# Recognition of glycine cleavage system H protein by a helical minibinder

The target was the glycine cleavage system H protein from Pseudomonadota, the lipoyl-bearing carrier that shuttles intermediates between the enzymes of glycine breakdown. Its site combined a nonpolar patch on a strand with neighboring loops and helices rich in acidic residues.

Target sequence: MSASLPTDRRFSETHQWARLQDDGLIQVGITDHAQEALGDVVFVELPQQGQLLEAGLSFCTIESVKTASDVHAPVSGEIVSVNESLDDEPEALNDAPWETWLVVVKAEHPEEAMSALMDTSTYQSVLDD

Starting binder, 73 residues: PPGRPMTEASTRALFNRMTPRQRERLMVIHRRVLARLKPKAAPGDVEAVERALRDQRGAVRARVLLREIQEKQ

Predicted starting complex, target first:
Amino acid sequence: MSASLPTDRRFSETHQWARLQDDGLIQVGITDHAQEALGDVVFVELPQQGQLLEAGLSFCTIESVKTASDVHAPVSGEIVSVNESLDDEPEALNDAPWETWLVVVKAEHPEEAMSALMDTSTYQSVLDD
Amino acid sequence: PPGRPMTEASTRALFNRMTPRQRERLMVIHRRVLARLKPKAAPGDVEAVERALRDQRGAVRARVLLREIQEKQ
């Protein structure tokens, strides 16, 4: 299905990606593996701007035709932006998971937060198991 | 992910939380799903979904039927 994994971001064991931006903020989304497992997304229960995330805890729910699933924060920090386009086009998560972020997070120490996540080769190993 | 299966009750609860625009998007998405499933689906199943999708009041029924068709494939 999908070709190679992107190399510009890091990954969690629960299949979220985090991409560090030039301004030090971190974009968060779900991987292609995650959207495939969900099936056709119909609704995203987006969190609120200003909400504090704790790595590993649920911050968002994605609902599909077949399942509802929690999305776990890959990093701790404050949500500074929420992708409200998902209210109108939730299927973007299926169509373009690598381009469709859920939230942008301000972490206290973004480089440290990113270093706790898997790089592409490590995540590929998780998918291959 | 190991999500929870959507039931009729959970689908109705979701539908009730949606705005009118989100309900319109739900109908569009359900038609897209039907189109994808249609080549392998029984004609009677397709007709049942098409009847349910004639208006938004059938969205909950359509979702249940679509899930059943998908499970058969």

Every structure and binding outcome described here came from computational prediction, with nothing measured.

In the starting complex, binder residues L14, M18, Q22, L26 and I29 covered the target's V42 and F43. Around them, binder arginines paired with target D40, E45, E63, D88, E91 and D95. The binder's N-terminal loop ran alongside target K66 to A68, and its fourth helix met target V65. Each variant was made from, and compared with, the best design so far, called the template.

## Helix 2 and its surroundings

The first variant combined R25K and I29Y. Binder R25 had hydrogen-bonded to the backbone of target D88 and formed a salt bridge with E91, while binder I29 lay against target V42, P90 and E91. Once both were introduced, the design became a far weaker predicted binder. It could not be placed reliably on the target, so the new contacts and the share of each substitution remained unknown.

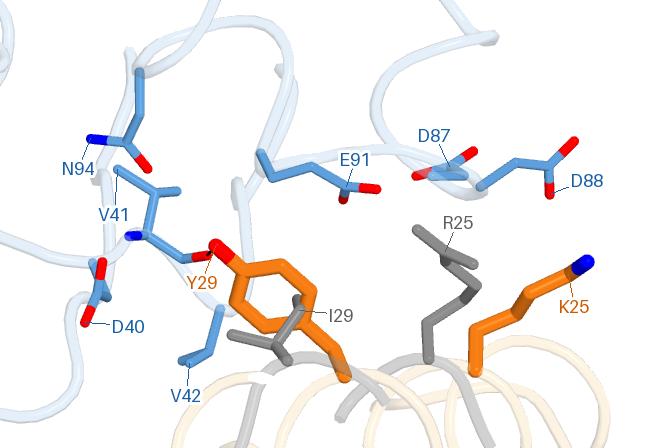
I29Y and R25K are shown near target V42, D88 and E91, with old side chains in gray, new ones in orange and target residues in blue. In every panel, a dashed line is a polar contact in that particular model; some don't hold up in repeat predictions, and the text doesn't count them.

R36P replaced a helix 2 arginine that had paired with target D40. The binder with this substitution was a weaker predicted hit than the template. Proline made no lasting contact with the target. The lost salt bridge probably mattered, and proline, lacking an amide hydrogen, may also have disturbed the helix.

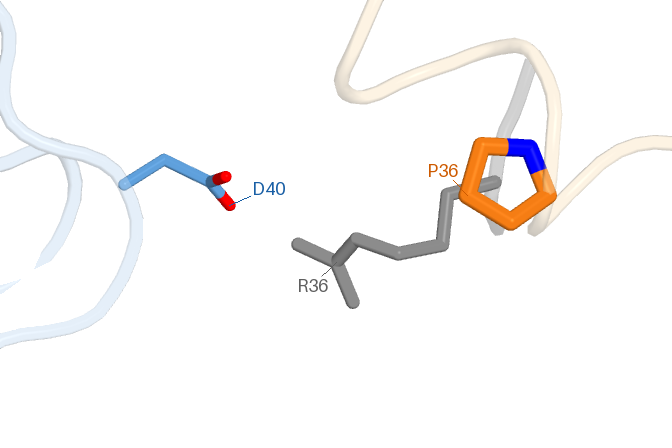
R36P is shown beside target D40.

M18F and L66V were made together. Binder M18 had rested on target F43, whereas binder L66 only grazed target V65. The predicted outcome for binding was a steep decline. No dependable bound arrangement emerged. A rigid ring may have fitted poorly where flexible methionine had lain, but the two substitutions were not separated.

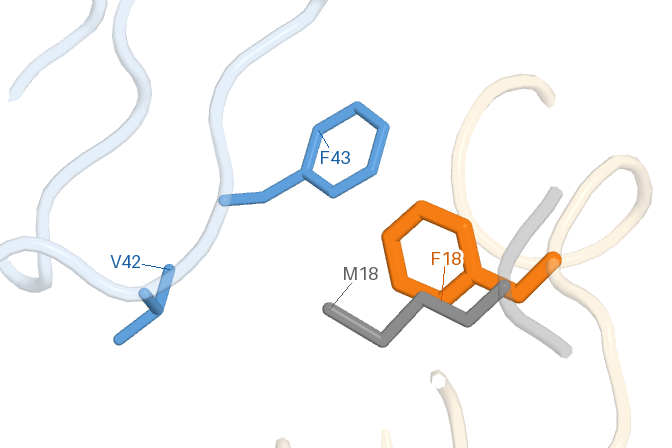
M18F is shown with target V42 and F43.

L34F in helix 2 and I69L in helix 4 altered residues that had no persistent contact with the target. For this pair, predicted binding was higher, and the variant became the template. Neither new side chain engaged the target either, so contacts did not explain the gain; better packing within the binder was one possibility.

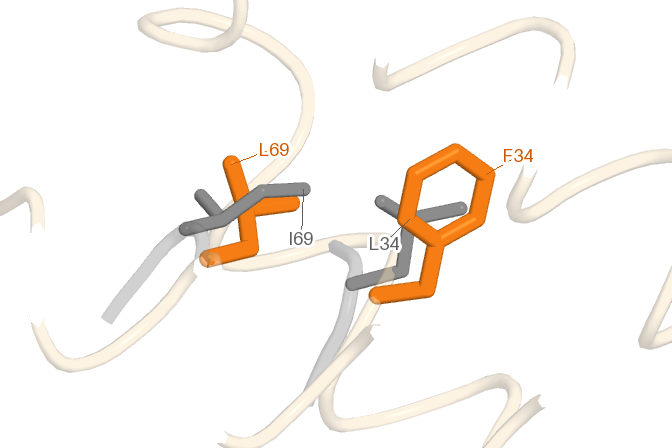
L34F and I69L are shown on the binder, with no target residue near enough to draw.

## The surface around target F43

M6R and M18L replaced two binder methionines. The first had lain against target K66 and shared a backbone hydrogen bond with it, and the second had touched target F43. With both introduced, the design became a much weaker binder in the prediction. R6 formed a salt bridge with target E63 instead of contacting K66, and L18 still met F43. Helix 4 gained contacts while helix 2 lost some, suggesting an unfavorable shift of the binder that the new salt bridge could not offset.

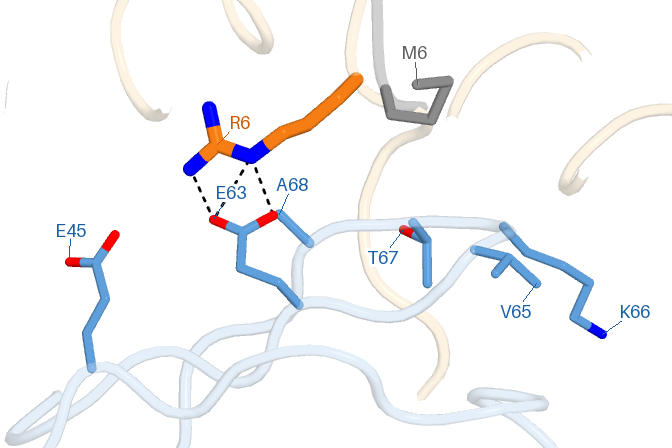
M6R is shown with target E63, K66 and A68.

L14I altered a helix 1 residue seated against target F43 and E63. The resulting binder was predicted to be a hit comparable to the template, and was not carried forward. Isoleucine kept both contacts, suggesting that this position tolerated different branching in a nonpolar side chain of the same size.

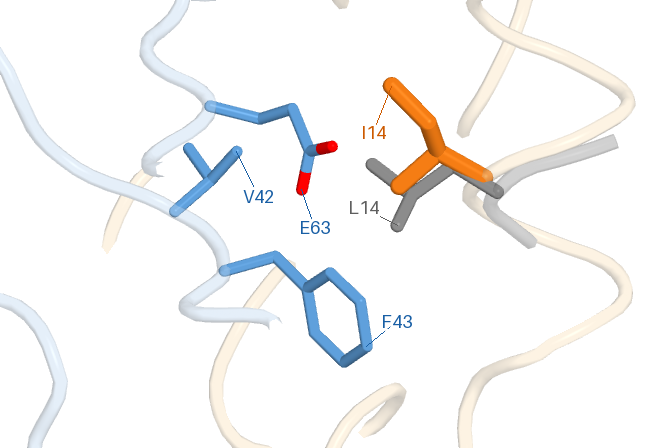
L14I is shown with target V42, F43 and E63.

Another change was Q22Y, at a helix 2 glutamine that had leaned on target F43. The computed outcome was a large decline in binding, with no trustworthy placement of the binder. Although aromatic rings often pair well, there may have been too little room for tyrosine here.

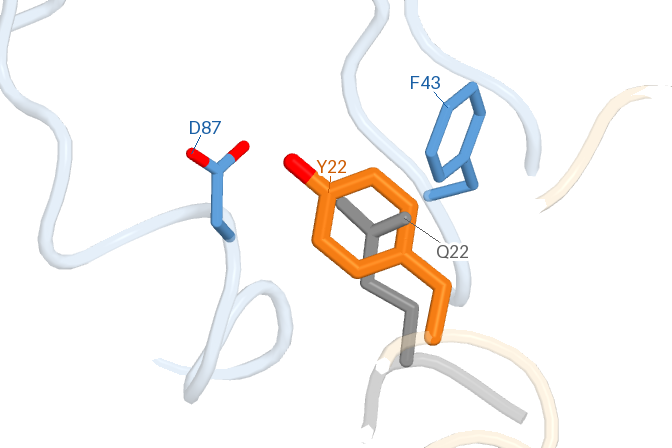
Q22Y is shown with target F43 and D87.

## Target V42 and the acidic rim

R25E and Q70E replaced the binder arginine that engaged target D88 and E91 and a glutamine that brushed target D40, V65 and K66. For this pair, predicted binding was far lower. Binder E25 still touched D88 but sat near target E91, and binder E70 approached target D40. Repulsion between carboxylates, at either position or both, was the likely cause.

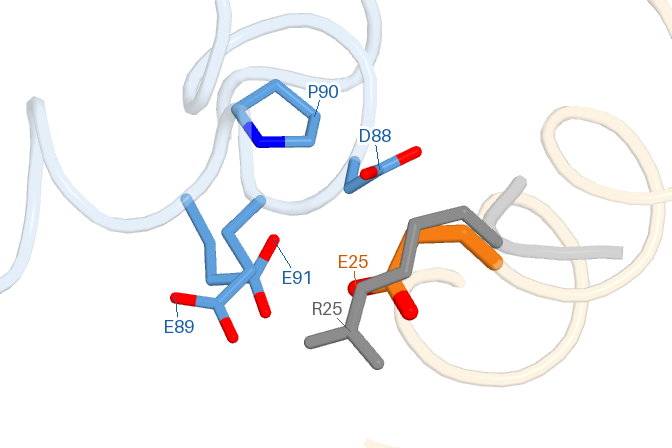
R25E is shown with target D88, P90 and E91.

L26H changed a helix 2 leucine that covered target V42. Once histidine was introduced, the design became a weaker predicted binder. H26 still touched V42, and binder H30 now lay against it too. A polar imidazole was presumably a poorer partner than leucine for the methyl groups of valine, even with contact preserved.

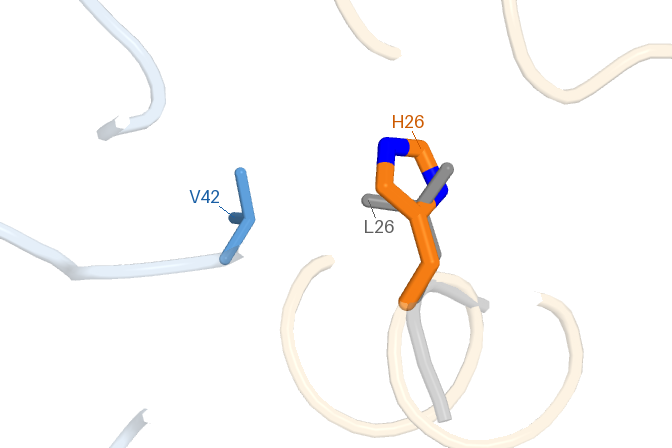
L26H is shown beside target V42.

R63M and Q70K both lay in helix 4. Binder R63 had hydrogen-bonded to the backbone of target S64, and Q70 had skimmed target D40, V65 and K66. This binder was a weaker predicted hit than the template. M63 had no stable target contact and K70 scarcely reached D40, while binder R67 gained a hydrogen bond to the backbone of V65. The loss could not be assigned to either substitution alone.

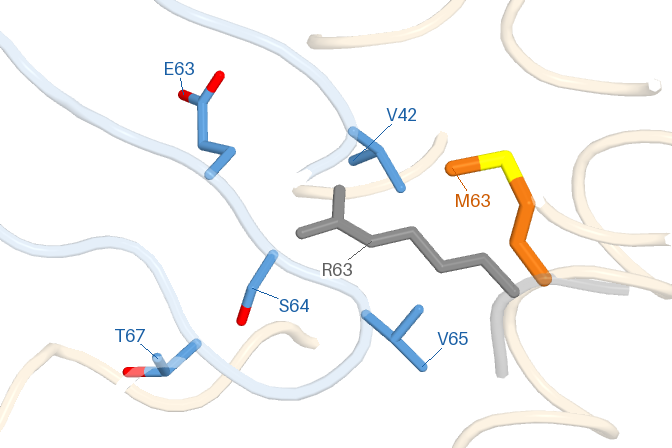
R63M is shown with target E63, S64 and V65.

R63M was next paired with R25K, replacing the arginines that had contacted, respectively, target S64 and target D88 and E91. The predicted result was a sharp decline in binding. K25 kept the hydrogen bond to the D88 backbone but lacked the E91 salt bridge, and M63 only grazed target V65. Binder L26 also left target V42, and I29 left E91, so a loosening of helix 2 may have contributed.

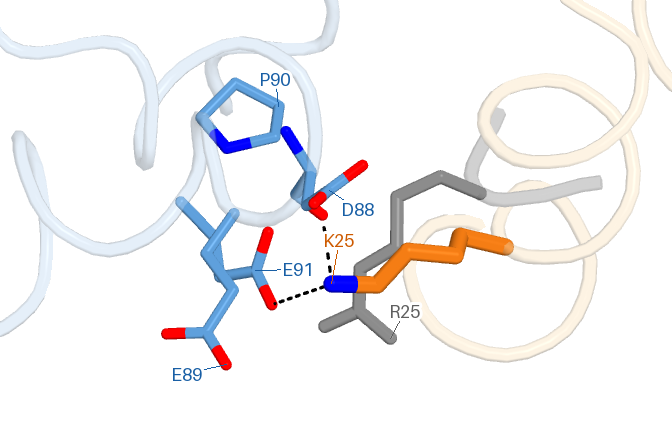
R25K is shown with target D88, P90 and E91.

I29R put a charge at a binder position that had rested on target V42 and E91. For this substitution, modelled binding was lower. R29 kept those contacts, hydrogen-bonded to target N94 and the V41 backbone, and paired with E91, but binder R25 lost its own bridge to E91. The new arginine apparently competed with its neighbor, and its added bonds may not have repaid the cost of shedding water beside V42.

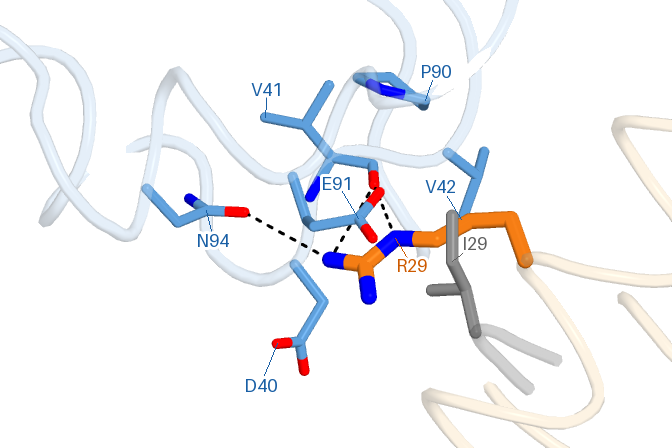
I29R is shown with target V41, V42, E91 and N94.

R17K exchanged the helix 1 arginine that paired with target E45. With lysine in place, the binder was predicted to be neither tighter nor weaker, and the template stood. The salt bridge survived, suggesting that either positive side chain could serve.

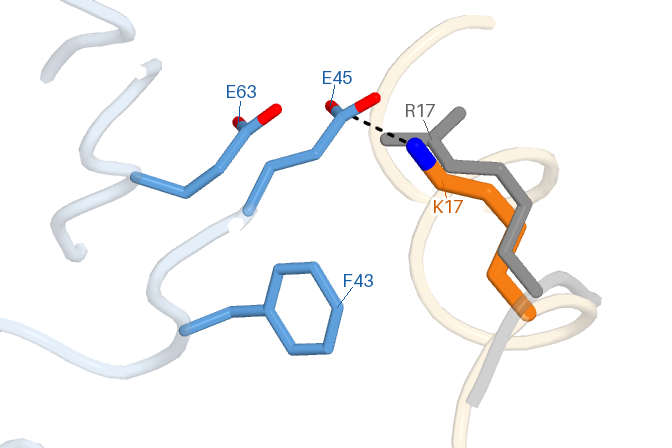
R17K is shown with target F43, E45 and E63.

H30L replaced a helix 2 histidine in glancing contact with target V42. The binder with leucine was a stronger predicted hit and became the template. L30 made only light contact with target V65, while the binder's N-terminal loop lost backbone hydrogen bonds and gained a contact between P1 and target T14. A nonpolar residue may have suited the nearby valines better, though the contacts gave no clear explanation.

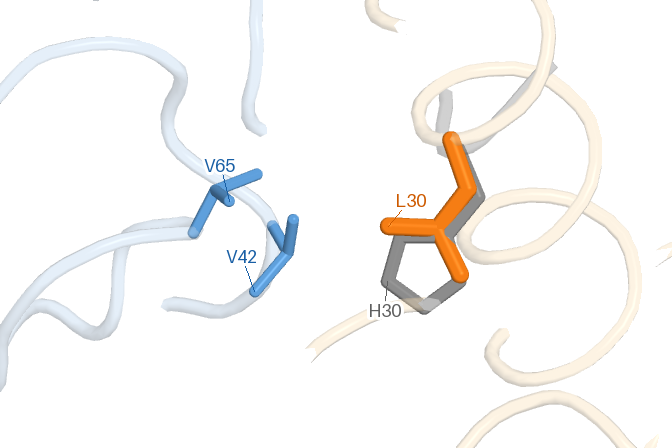
H30L is shown with target V42 and V65.

R25H was made alone, at the binder arginine spanning target D88 and E91. The predicted outcome was essentially no change, and arginine was retained. H25 lay against E91 and hydrogen-bonded to it, and binder Q22 gained a bond to the backbone of target D87. A salt bridge thus seemed dispensable here when other polar contacts took its place.

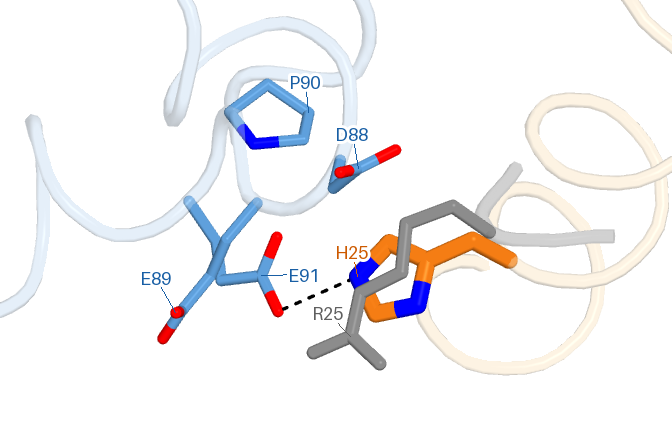
R25H is shown with target D88, P90 and E91.

## The target segment from E63 to D70

G3A added a methyl group to the binder's N-terminal loop, where glycine had lightly touched target T67, A68 and S69. For G3A, predicted binding held steady, and the template was kept. A3 settled against T67 and binder P2 gained a backbone hydrogen bond to S69, but P1 left target T14. These small changes may have cancelled out.

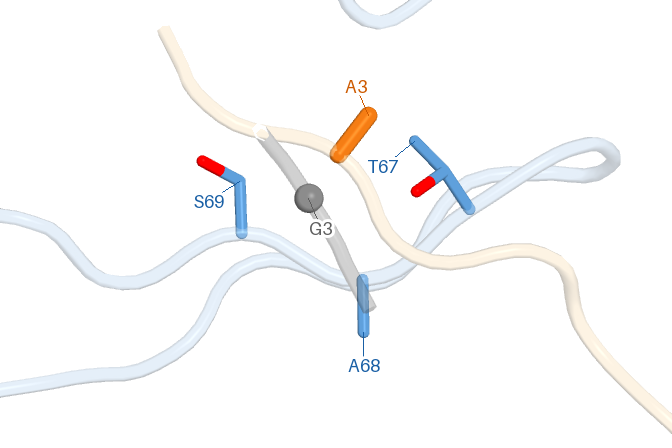
G3A is shown with target T67, A68 and S69.

R4K was combined with R25D. Binder R4 had made backbone hydrogen bonds to target T67 and A68 and a salt bridge with D70, while R25 had engaged target D88 and E91. Once both were introduced, the design became a far weaker predicted binder. K4 kept only the bond to A68, and D25 sat close to the like charge of D88. Repulsion was plausible, as with R25E, although the losses at position 4 could also have contributed.

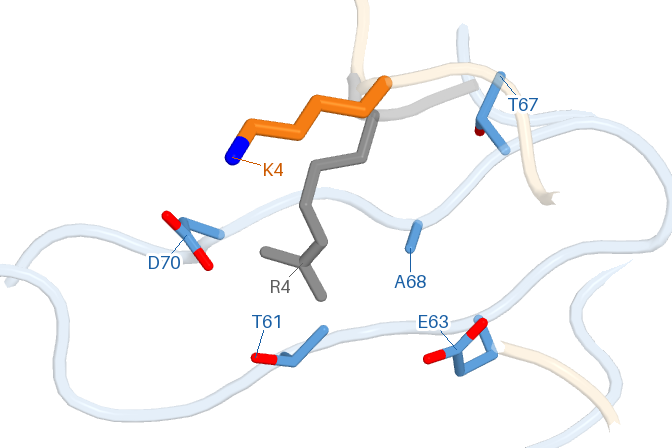
R4K is shown with target T67, A68 and D70.

L14E replaced the binder leucine lying on target F43 and E63. This binder was a much weaker predicted hit than the template. E14 touched the same residues, and binder R63 lost its hold on target V65. Unlike isoleucine, glutamate brought a negative charge against both an aromatic surface and another carboxylate, which probably explained the difference.

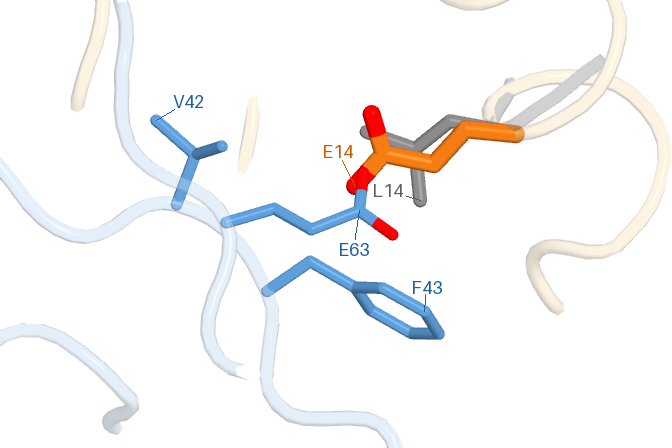
L14E is shown with target V42, F43 and E63.

R63M was then made on its own. In this template, binder R63 had paired with target E63, hydrogen-bonded to the backbones of S64 and V65, and rested on V65. The predicted outcome was a large improvement in binding, and the variant became the template. M63 only brushed target V42, S64 and V65, but binder R67 took over the packing and hydrogen bond at V65, and M6 regained its backbone bond with target K66. Removing the arginine may have let these neighbors settle more favorably. The earlier losses with R63M could therefore have reflected its companions, Q70K and R25K, or the absence of L30.

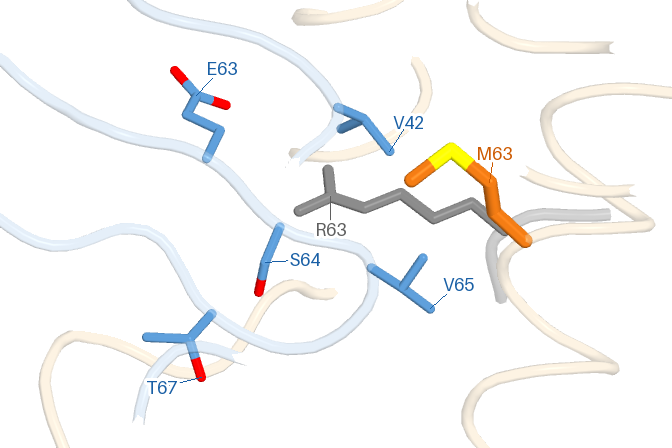
R63M is shown with target V42, E63, S64 and V65.

## The interface as a whole

The best design carried H30L, L34F, R63M and I69L. It was predicted to bind far better than the starting design, and its interface was modelled with confidence.

Final binder: PPGRPMTEASTRALFNRMTPRQRERLMVILRRVFARLKPKAAPGDVEAVERALRDQRGAVRAMVLLRELQEKQ

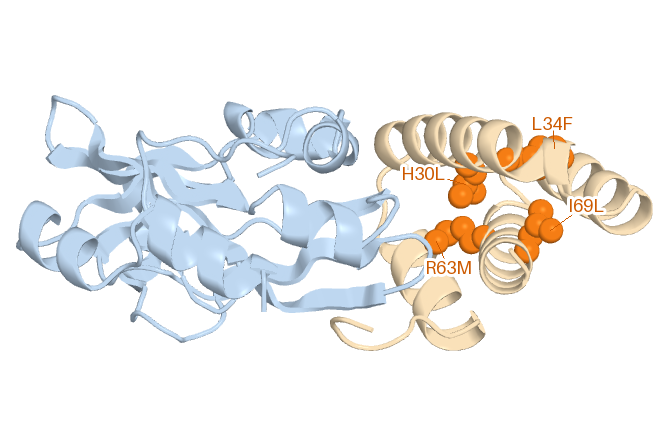
The final complex is shown with the target in pale blue, the binder in pale orange and the side chains that differ from the start as orange spheres.

The predictions favored a largely nonpolar center, with binder L14, M18 and Q22 on target F43, and binder L26 and I29 on target V42. Aliphatic side chains suited positions 14, 26 and 29, and glutamine was strongly preferred to tyrosine at 22. Around this center, binder R17, R21, R25, R32 and R36 met the acidic rim, with lysine tolerated at 17 and histidine at 25. Binder R4 and M6 added backbone hydrogen bonds to target A68 and K66.

The predicted gains came from side chains with little or no target contact of their own: leucine at 30, the F34 and L69 pair, and methionine at 63, with R67 engaging target V65. The predictions argued against charged or polar replacements for the central aliphatic residues, acidic groups facing the rim, added aromatic bulk over F43, and proline at position 36.